# Designing a minibinder against ribonuclease P protein component 2

The target was ribonuclease P protein component 2 from Pyrococcus furiosus: MSERPKTLPPTLRDKKRYIAFKVISENQFNKDEIKEAIWNACLRTLGELGTAKAKPWLIKFDETTQTGIIRCDRNHVYDVIFSLTLVSDINGNKAIIKVLGVSGTIKRLKRKFLSQFGWR

The starting binder was: DEDELLSNFDEDEIQEVIRAARKEAKKTSSLAAVIRAAIKQVKRVVRRKARRAGYPEASENAVARFLEQVKERVLDAYEEVHQ

The two are predicted to dock like this:
């Protein structure tokens, strides 16, 4: 019984994408404010069903540099990016969410797009 | 490199995306559907440009950049149809 079926292709596994972003504003925001802003942006743009499929999740936010990482479903990464780029205010304060880059791993995302902000 | 090479798109390329968005907006009032149609066209344009530059696949970051370049015009097209 030494023969086994070939390993299933990676496409049958649930996969995520990671989005690096920076909040540009005269105001500083805390993690909870950014979490709410991201969720509401997706709801406005994609609706409840679209947001549930996209599964946006704030992994980490550095309040000092106003930079962070969002995880989402790989099939909806651009839906989330579009939603983020449409943000014009957070809690009544003028703000822009700039997408810095996208990667399949947090390690590569940090190295390419967040190292300039002190992320290790 | 690839991301930098594919960071600027000309007006013809932008118009392909706008036309796709407008076409979808005439079929439905769903903003989400129009956005998905626009994203589909963005991916097609970026893949074509990458292939012509010798890259086998479209860069995810190039797609993201083009999407940011066209986002306001996609919304304008949607609003023009549904004002």
């Amino acid at each position: 019984m030494s023969e086994r079926p070939k390993t299933l292709p990676p496409t049958l596994r649930d996969k995520k994408r990671y989005i690096a972003f920076k909040v540009i504003s005269e105001n500083q925001f805390n993690k909870d404010e950014i979490k709410e802003a991201i969720w509401n942006a997706c709801l406005r743009t994609l609706g409840e069903l679209g947001t549930a499929k996209a599964k946006p999740w704030l992994i980490k936010f550095d309040e000092t540099t106003q930079t962070g990482i969002i995880r989402c479903d790989r099939n909806h990464v651009y839906d989330v990016i579009f939603s983020l780029t449409l943000v014009s205010d957070i809690n009544g304060n003028k703000a822009i969410i700039k997408v810095l880059g996208v990667s399949g791993t947090i390690k590569r995302l940090k190295r390419k797009f967040l190292s300039q902000f002190g992320w290790r | 490199d690839e991301d930098e090479l594919l960071s600027n798109f000309d007006e013809d390329e932008i118009q392909e995306v706008i036309r796709a968005a407008r076409k979808e907006a005439k079929k439905t009032s769903s903003l989400a559907a129009v956005i998905r149609a626009a994203i589909k066209q963005v991916k097609r344009v970026v893949r074509r440009k990458a292939r012509r530059a010798g890259y086998p696949e479209a860069s995810e970051n190039a797609v993201a950049r083009f999407l940011e370049q066209v986002k306001e015009r996609v919304l304008d097209a949607y609003e023009e149809v549904h004002q």

All structures and binding effects described here were predicted by computation, and none was measured in an experiment.

## Around the target's Tyr78 and Phe82

The first candidate carried Ile35Met + Val74His + Leu75Ser. In the starting binder, Ile35 and Val74 rested on the target's Phe82, and Leu75 on its Leu86. The predicted effect was strongly negative, and the starting design remained the parent, the best design on which to build. No reliable binding pose emerged. Polar residues probably suited this hydrophobic patch poorly, although the three changes could not be separated.

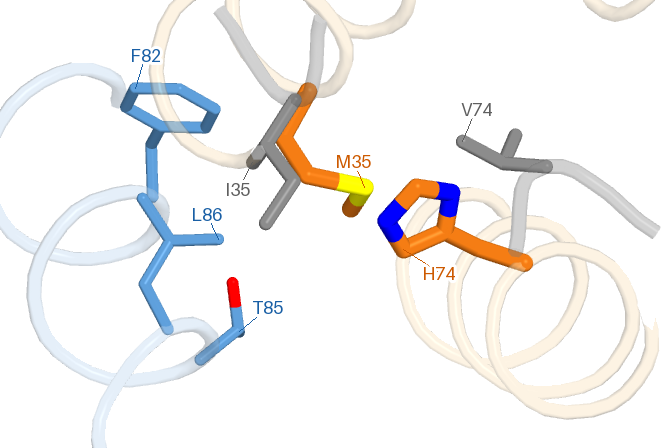
Ile35Met + Val74His near target Phe82, Thr85 and Leu86, with the old binder overlaid on the new pose, old side chains gray, new ones orange and target residues blue. These views use one predicted model apiece and draw its polar contacts as dashes; the text follows the consensus of the predictions, so the two can differ.

Val63Ile altered a residue of binder helix 4 that lay against the target's Tyr78. Predicted binding was slightly improved, and this candidate became the parent. Isoleucine kept the same partner, and its extra carbon may have fitted the ring more closely.

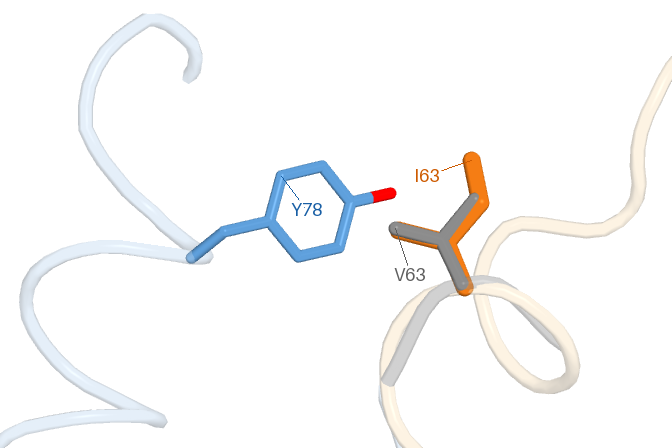
Val63Ile beside target Tyr78.

Lys43Val replaced another neighbor of target Tyr78, this one on binder helix 3. It was predicted to impair binding and was dropped. The binder could not be placed with confidence; perhaps valine lacked the reach or charge that lysine supplied.

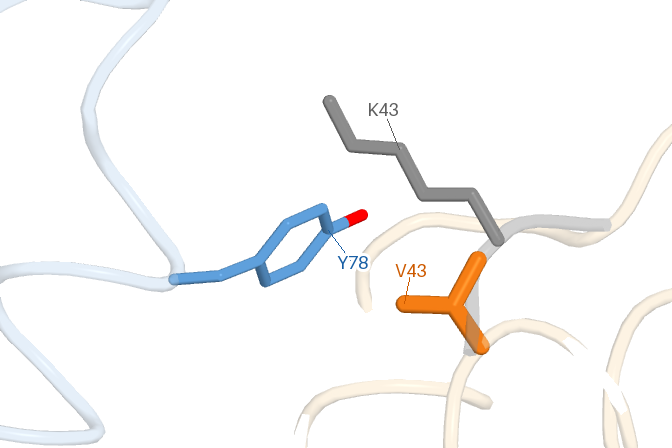
Lys43Val beside target Tyr78.

Next came Ile18Leu + Glu68Gln + Lys71Ala. Ile18, on helix 2, had no stable target contact. On helix 4, Glu68 touched target Thr85, while Lys71 lay across target Phe82, Thr85 and Leu86 and hydrogen-bonded to the Thr85 backbone. The combination was predicted to be highly beneficial and became the parent.

Gln68 kept the contact with target Thr85, reached target Val99 and hydrogen-bonded to its backbone. Ala71 still covered target Phe82 and Thr85, and binder Ile35 and Leu67 gained target Thr45 and Ile81, respectively. Unlike glutamate, glutamine can donate a hydrogen bond, and the small alanine may have let the helix settle closer, but no single change could be credited.

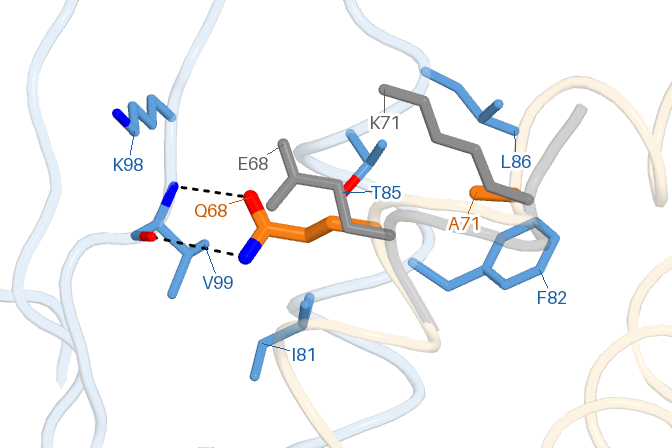
Glu68Gln + Lys71Ala facing target Phe82, Thr85, Leu86 and Val99.

## The rim and the target's Thr45 and Thr85

Asp76Leu changed a helix 4 position with no lasting target contact. Predicted binding was essentially unchanged, so the parent stayed. Leucine found no partner either. Elsewhere, binder Asp3 gained a salt bridge to target Lys112, and binder Arg36 lost its bridge to target Asp79.

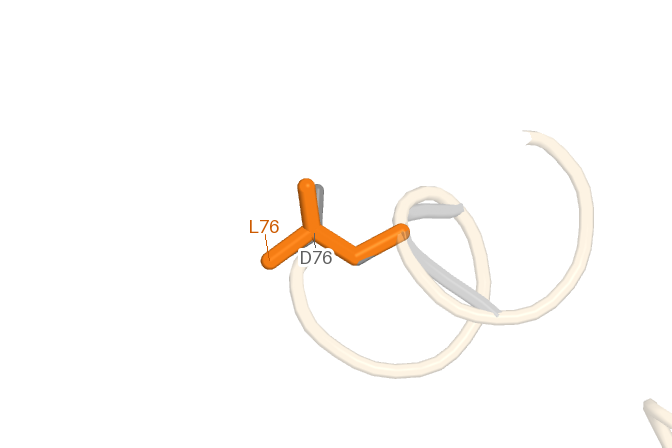
Asp76Leu, with no target residue close enough to draw.

In Leu31Phe + Ile39Asn + Gln68Tyr, the original Leu31 only grazed target Arg44 and Thr45, Ile39 sat against target Tyr78 and Asp79, and Gln68 bonded to the target's Val99 backbone. The set was predicted to be severely damaging and was discarded. Phe31 reached target Thr45, Phe82 and Leu86, Asn39 hydrogen-bonded to target Asp79, and Tyr68 met target Thr85 and Lys98. These contacts apparently could not make up for the lost Tyr78 packing and Val99 bond.

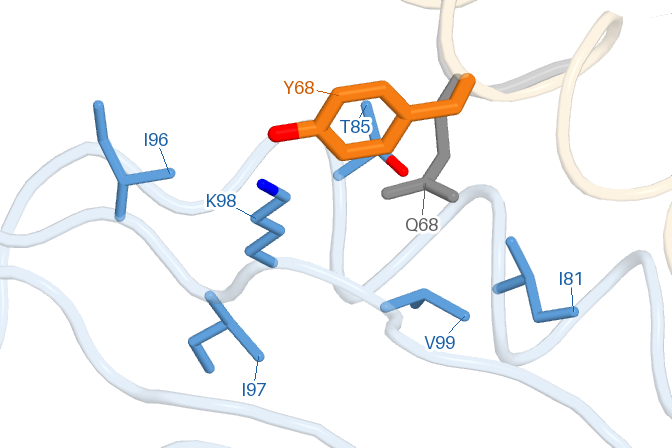
Gln68Tyr near target Thr85, Lys98 and Val99.

Glu79Leu lay near the end of helix 4, where glutamate had no regular partner on the target. The change was predicted to be neutral and was not kept. Leucine also stayed clear of the target, which probably explained the result.

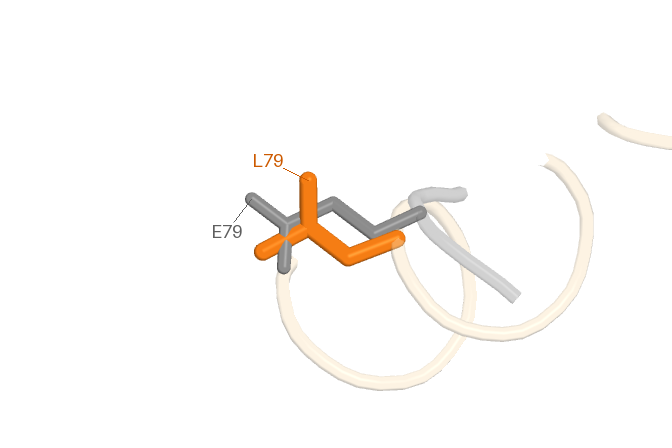
Glu79Leu, with no target residue in drawing range.

Leu31Glu put a charge on helix 3 where leucine had brushed target Arg44 and Thr45. Predicted binding was reduced, and leucine was retained. Glutamate formed no salt bridge with that arginine, while binder Ala32 and Ile35 lost target Leu46 and Thr45, respectively. Leucine may have supported this neighboring packing.

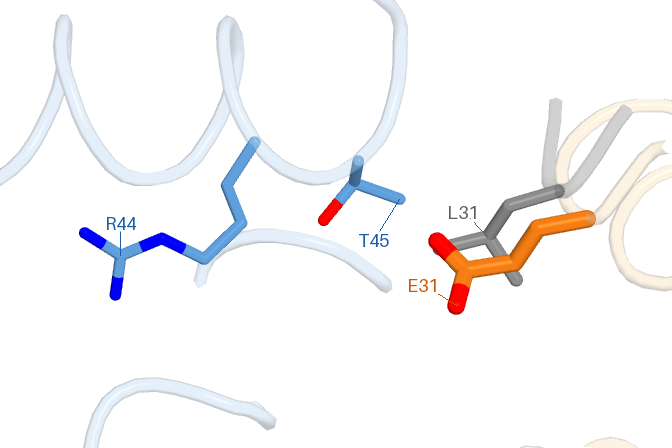
Leu31Glu near target Arg44 and Thr45.

Gln41Arg + Glu72Pro + Asp76Arg involved peripheral residues, of which only Glu72 skimmed the target, at Leu86. The trio was predicted to be tolerated, without gain, and the parent stood. Pro72 met target Thr85, and neither arginine engaged. Proline often disturbs helices, but no net cost appeared here.

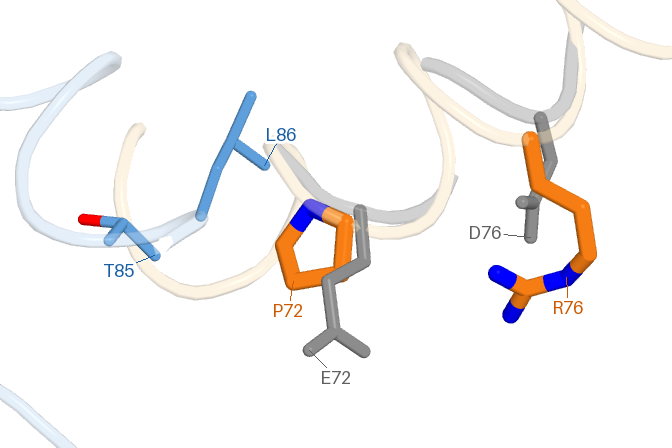
Glu72Pro + Asp76Arg with target Thr85 and Leu86.

## The target's strands and adjoining helices

Glu60Asp shortened the helix 4 residue that both lay along target Arg17 and formed a salt bridge with it. The predicted effect was negative, so glutamate stayed. Aspartate kept the bridge, hydrogen-bonded to target Tyr78 and touched target Val102, but no longer packed against the arginine. Length therefore seemed to matter as well as charge.

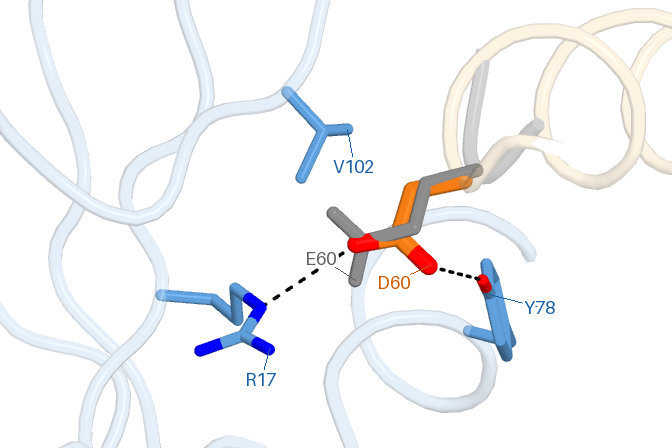
Glu60Asp among target Arg17, Tyr78 and Val102.

Ile39Val + Lys43Leu + Val74Met followed. In the parent, Ile39 touched target Tyr78 and Asp79, Lys43 the same tyrosine, and Val74 target Phe82. This candidate was predicted to be deleterious and was set aside. All three positions kept their aromatic partners, but Val39 no longer reached target Asp79. That gap or the missing lysine charge may have contributed.

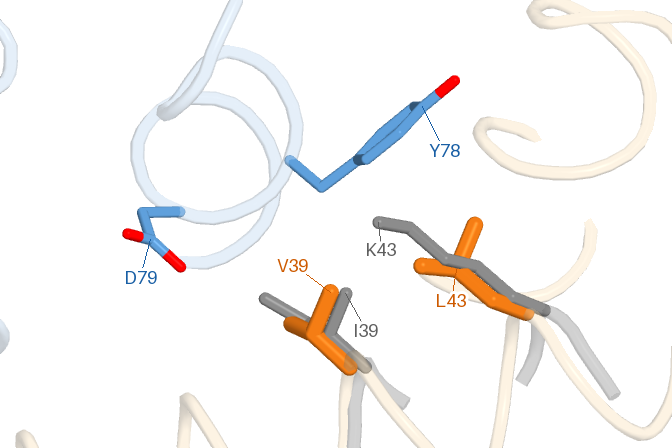
Ile39Val + Lys43Leu beside target Tyr78 and Asp79.

Gln68Arg replaced the amide that touched target Thr85 and Val99 and bonded to the latter's backbone. It was predicted to impair binding and was rejected. Arginine lay against target Ile81, Thr85 and Val99 without that hydrogen bond, suggesting that the bond was worth more than added packing.

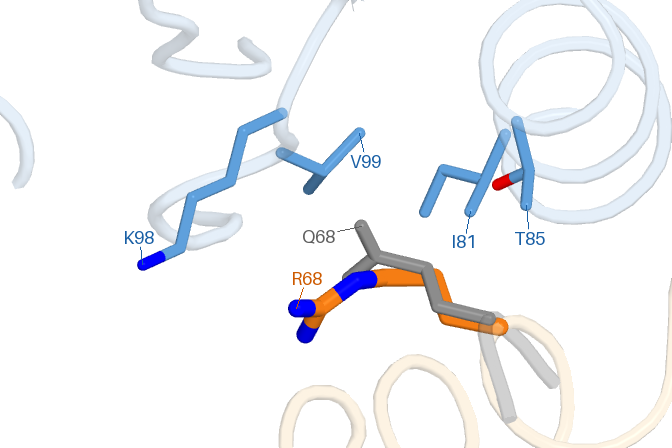
Gln68Arg against target Ile81, Thr85 and Val99.

Leu31Tyr returned to the leucine in glancing contact with target Arg44 and Thr45. Predicted binding was reduced, leaving the parent in place. Tyrosine settled on target Thr45, but binder Ala32 and Ile35 lost the same contacts as with glutamate, again suggesting a supporting role for leucine.

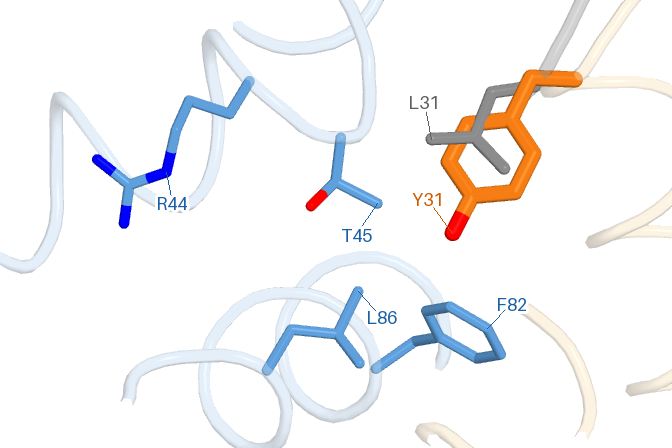
Leu31Tyr near target Arg44, Thr45, Phe82 and Leu86.

Ile35Leu + Ala71Tyr + Leu75Ile altered the binder's contacts with target Thr45 and Phe82 (from Ile35), Phe82 and Thr85 (from Ala71), and Leu86 (from Leu75). The predicted effect was strongly negative, and none was carried forward. No dependable pose was found. Tyrosine plausibly overfilled the space alanine had occupied, though it was not tested alone.

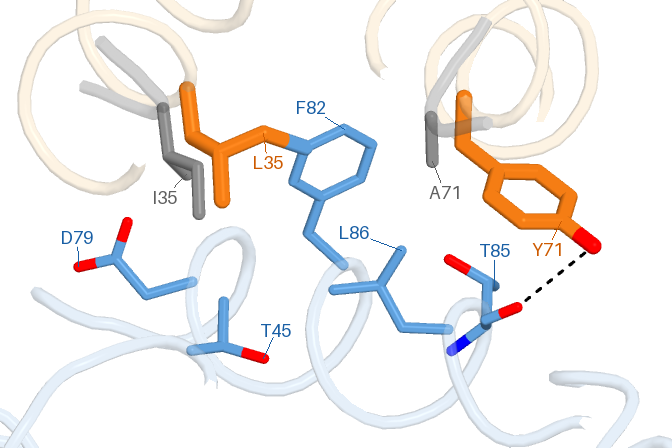
Ile35Leu + Ala71Tyr around target Thr45, Phe82 and Thr85.

Arg36Ser + Lys43Phe + Glu60Ala removed three charges. Arg36 had paired with target Asp79 and Glu60 with target Arg17, while Lys43 had leaned on target Tyr78. The candidate was predicted to be damaging and was dropped. Phe43 still touched the tyrosine and the Ala60 backbone hydrogen-bonded to it, but both salt bridges vanished, a likely part of the cost.

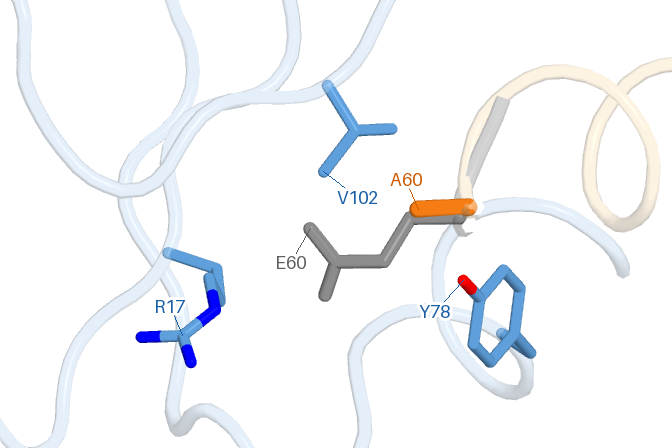
Glu60Ala with target Arg17, Tyr78 and Val102.

## The target's Phe82 and Leu86 patch and its margins

Glu72Phe placed a ring where glutamate had just reached target Leu86. The change was predicted to be neutral and was not adopted. Phenylalanine made fuller contact with that leucine, but binder Leu67 lost target Ile81 and Phe82, possibly cancelling the gain.

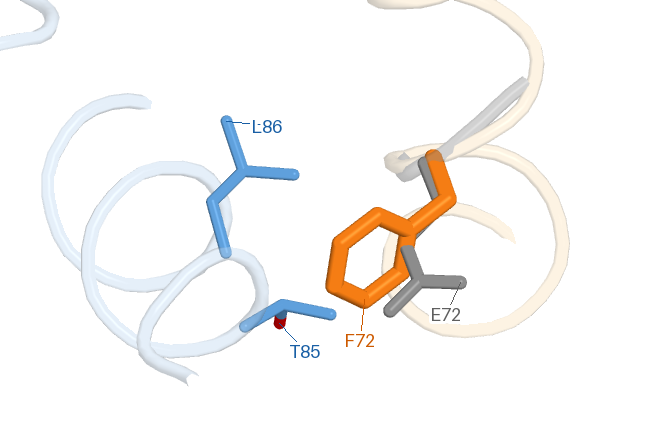
Glu72Phe beside target Thr85 and Leu86.

Ile35Val trimmed the helix 3 residue resting on target Thr45 and Phe82. It was predicted to be slightly advantageous and gave the new parent. Valine kept both partners, and binder Ile39 now also reached target Phe82, perhaps because the smaller neighbor left room. The gain came even though binder Arg36 lost its bridge to target Asp79 and binder Leu67 lost target Ile81.

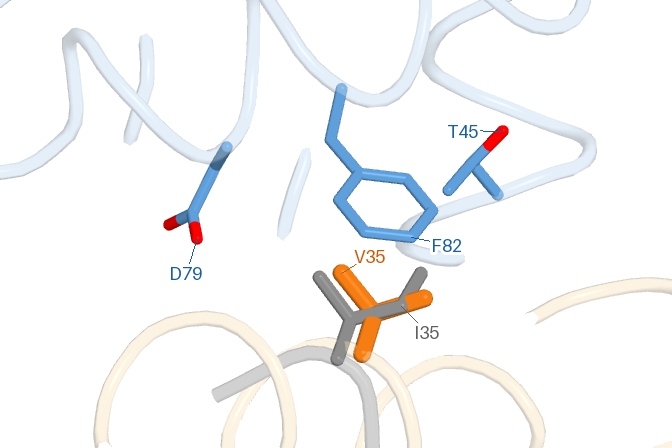
Ile35Val near target Thr45, Asp79 and Phe82.

Phe66Tyr added a hydroxyl to a helix 4 residue with no consistent target contact. Predicted binding was about unchanged, and phenylalanine was kept. Tyrosine likewise stayed out of the interface, and contacts elsewhere shifted with little apparent consequence.

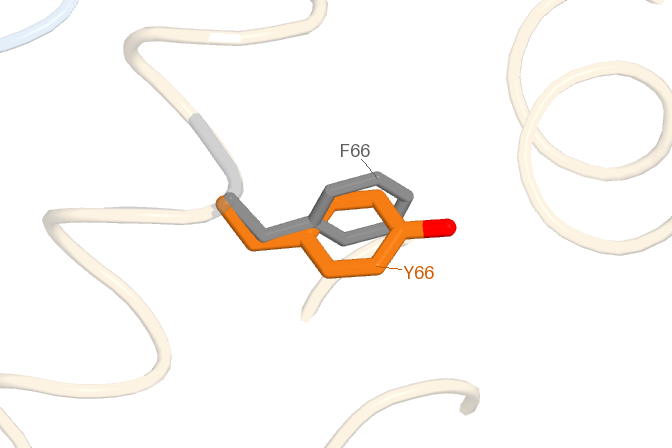
Phe66Tyr, with no target residue near enough to show.

Glu72Leu again replaced the glutamate at the fringe of target Leu86. It was predicted to be tolerated, with no benefit, and the parent remained. Leu72 lay against that leucine and binder Gln68 gained target Ile81. As with phenylalanine, extra hydrophobic contact at this edge seemed to add little.

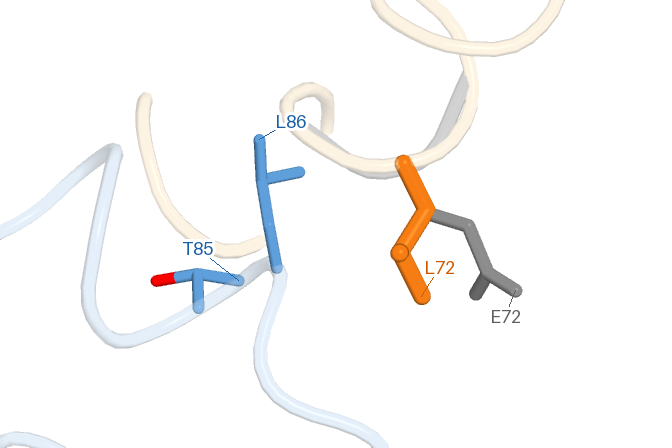
Glu72Leu beside target Thr85 and Leu86.

## The interface as a whole

The best design carried Ile18Leu + Ile35Val + Val63Ile + Glu68Gln + Lys71Ala, and its predicted binding was greatly improved over the start, with a confidently modelled interface. Its sequence was: DEDELLSNFDEDEIQEVLRAARKEAKKTSSLAAVVRAAIKQVKRVVRRKARRAGYPEASENAIARFLQQVAERVLDAYEEVHQ

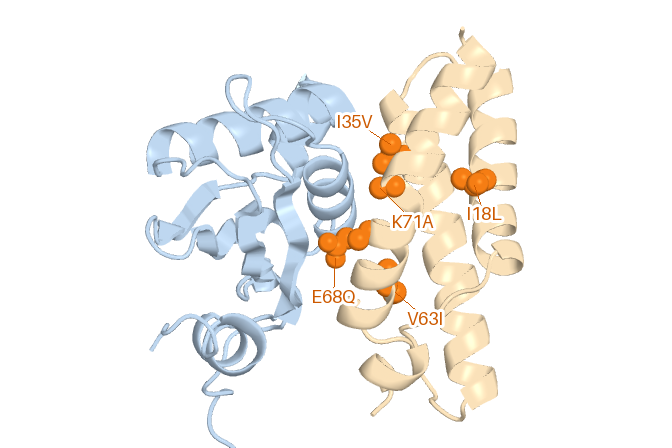
The final complex, with the target pale blue, the binder pale orange and side chains that differ from the start as orange spheres.

The predictions favored compact hydrophobic residues along the target's helices. Binder Ile39, Ile63 and Leu67, joined by the long Lys43, covered target Tyr78. Binder Val35, Ile39, Leu67, Val74 and the small Ala71 surrounded target Phe82, while binder Ala32 and Leu75 met target Leu46 and Leu86, respectively. Along the target's strands, the favored partners were polar: binder Glu60 paired with target Arg17, and binder Asn61 and Gln68 bonded to the backbones of target Val102 and Val99. The salt bridge from binder Arg36 appeared dispensable.

On the binder, the predictions argued against shortening Glu60, replacing Gln68 with arginine or Lys43 with valine, and putting glutamate or tyrosine at position 31. Bulk at 71 and polar residues at 39, 74 or 75 were also disfavored, though only tested alongside other changes. Changes at 41, 66, 72, 76 and 79 offered no predicted gain.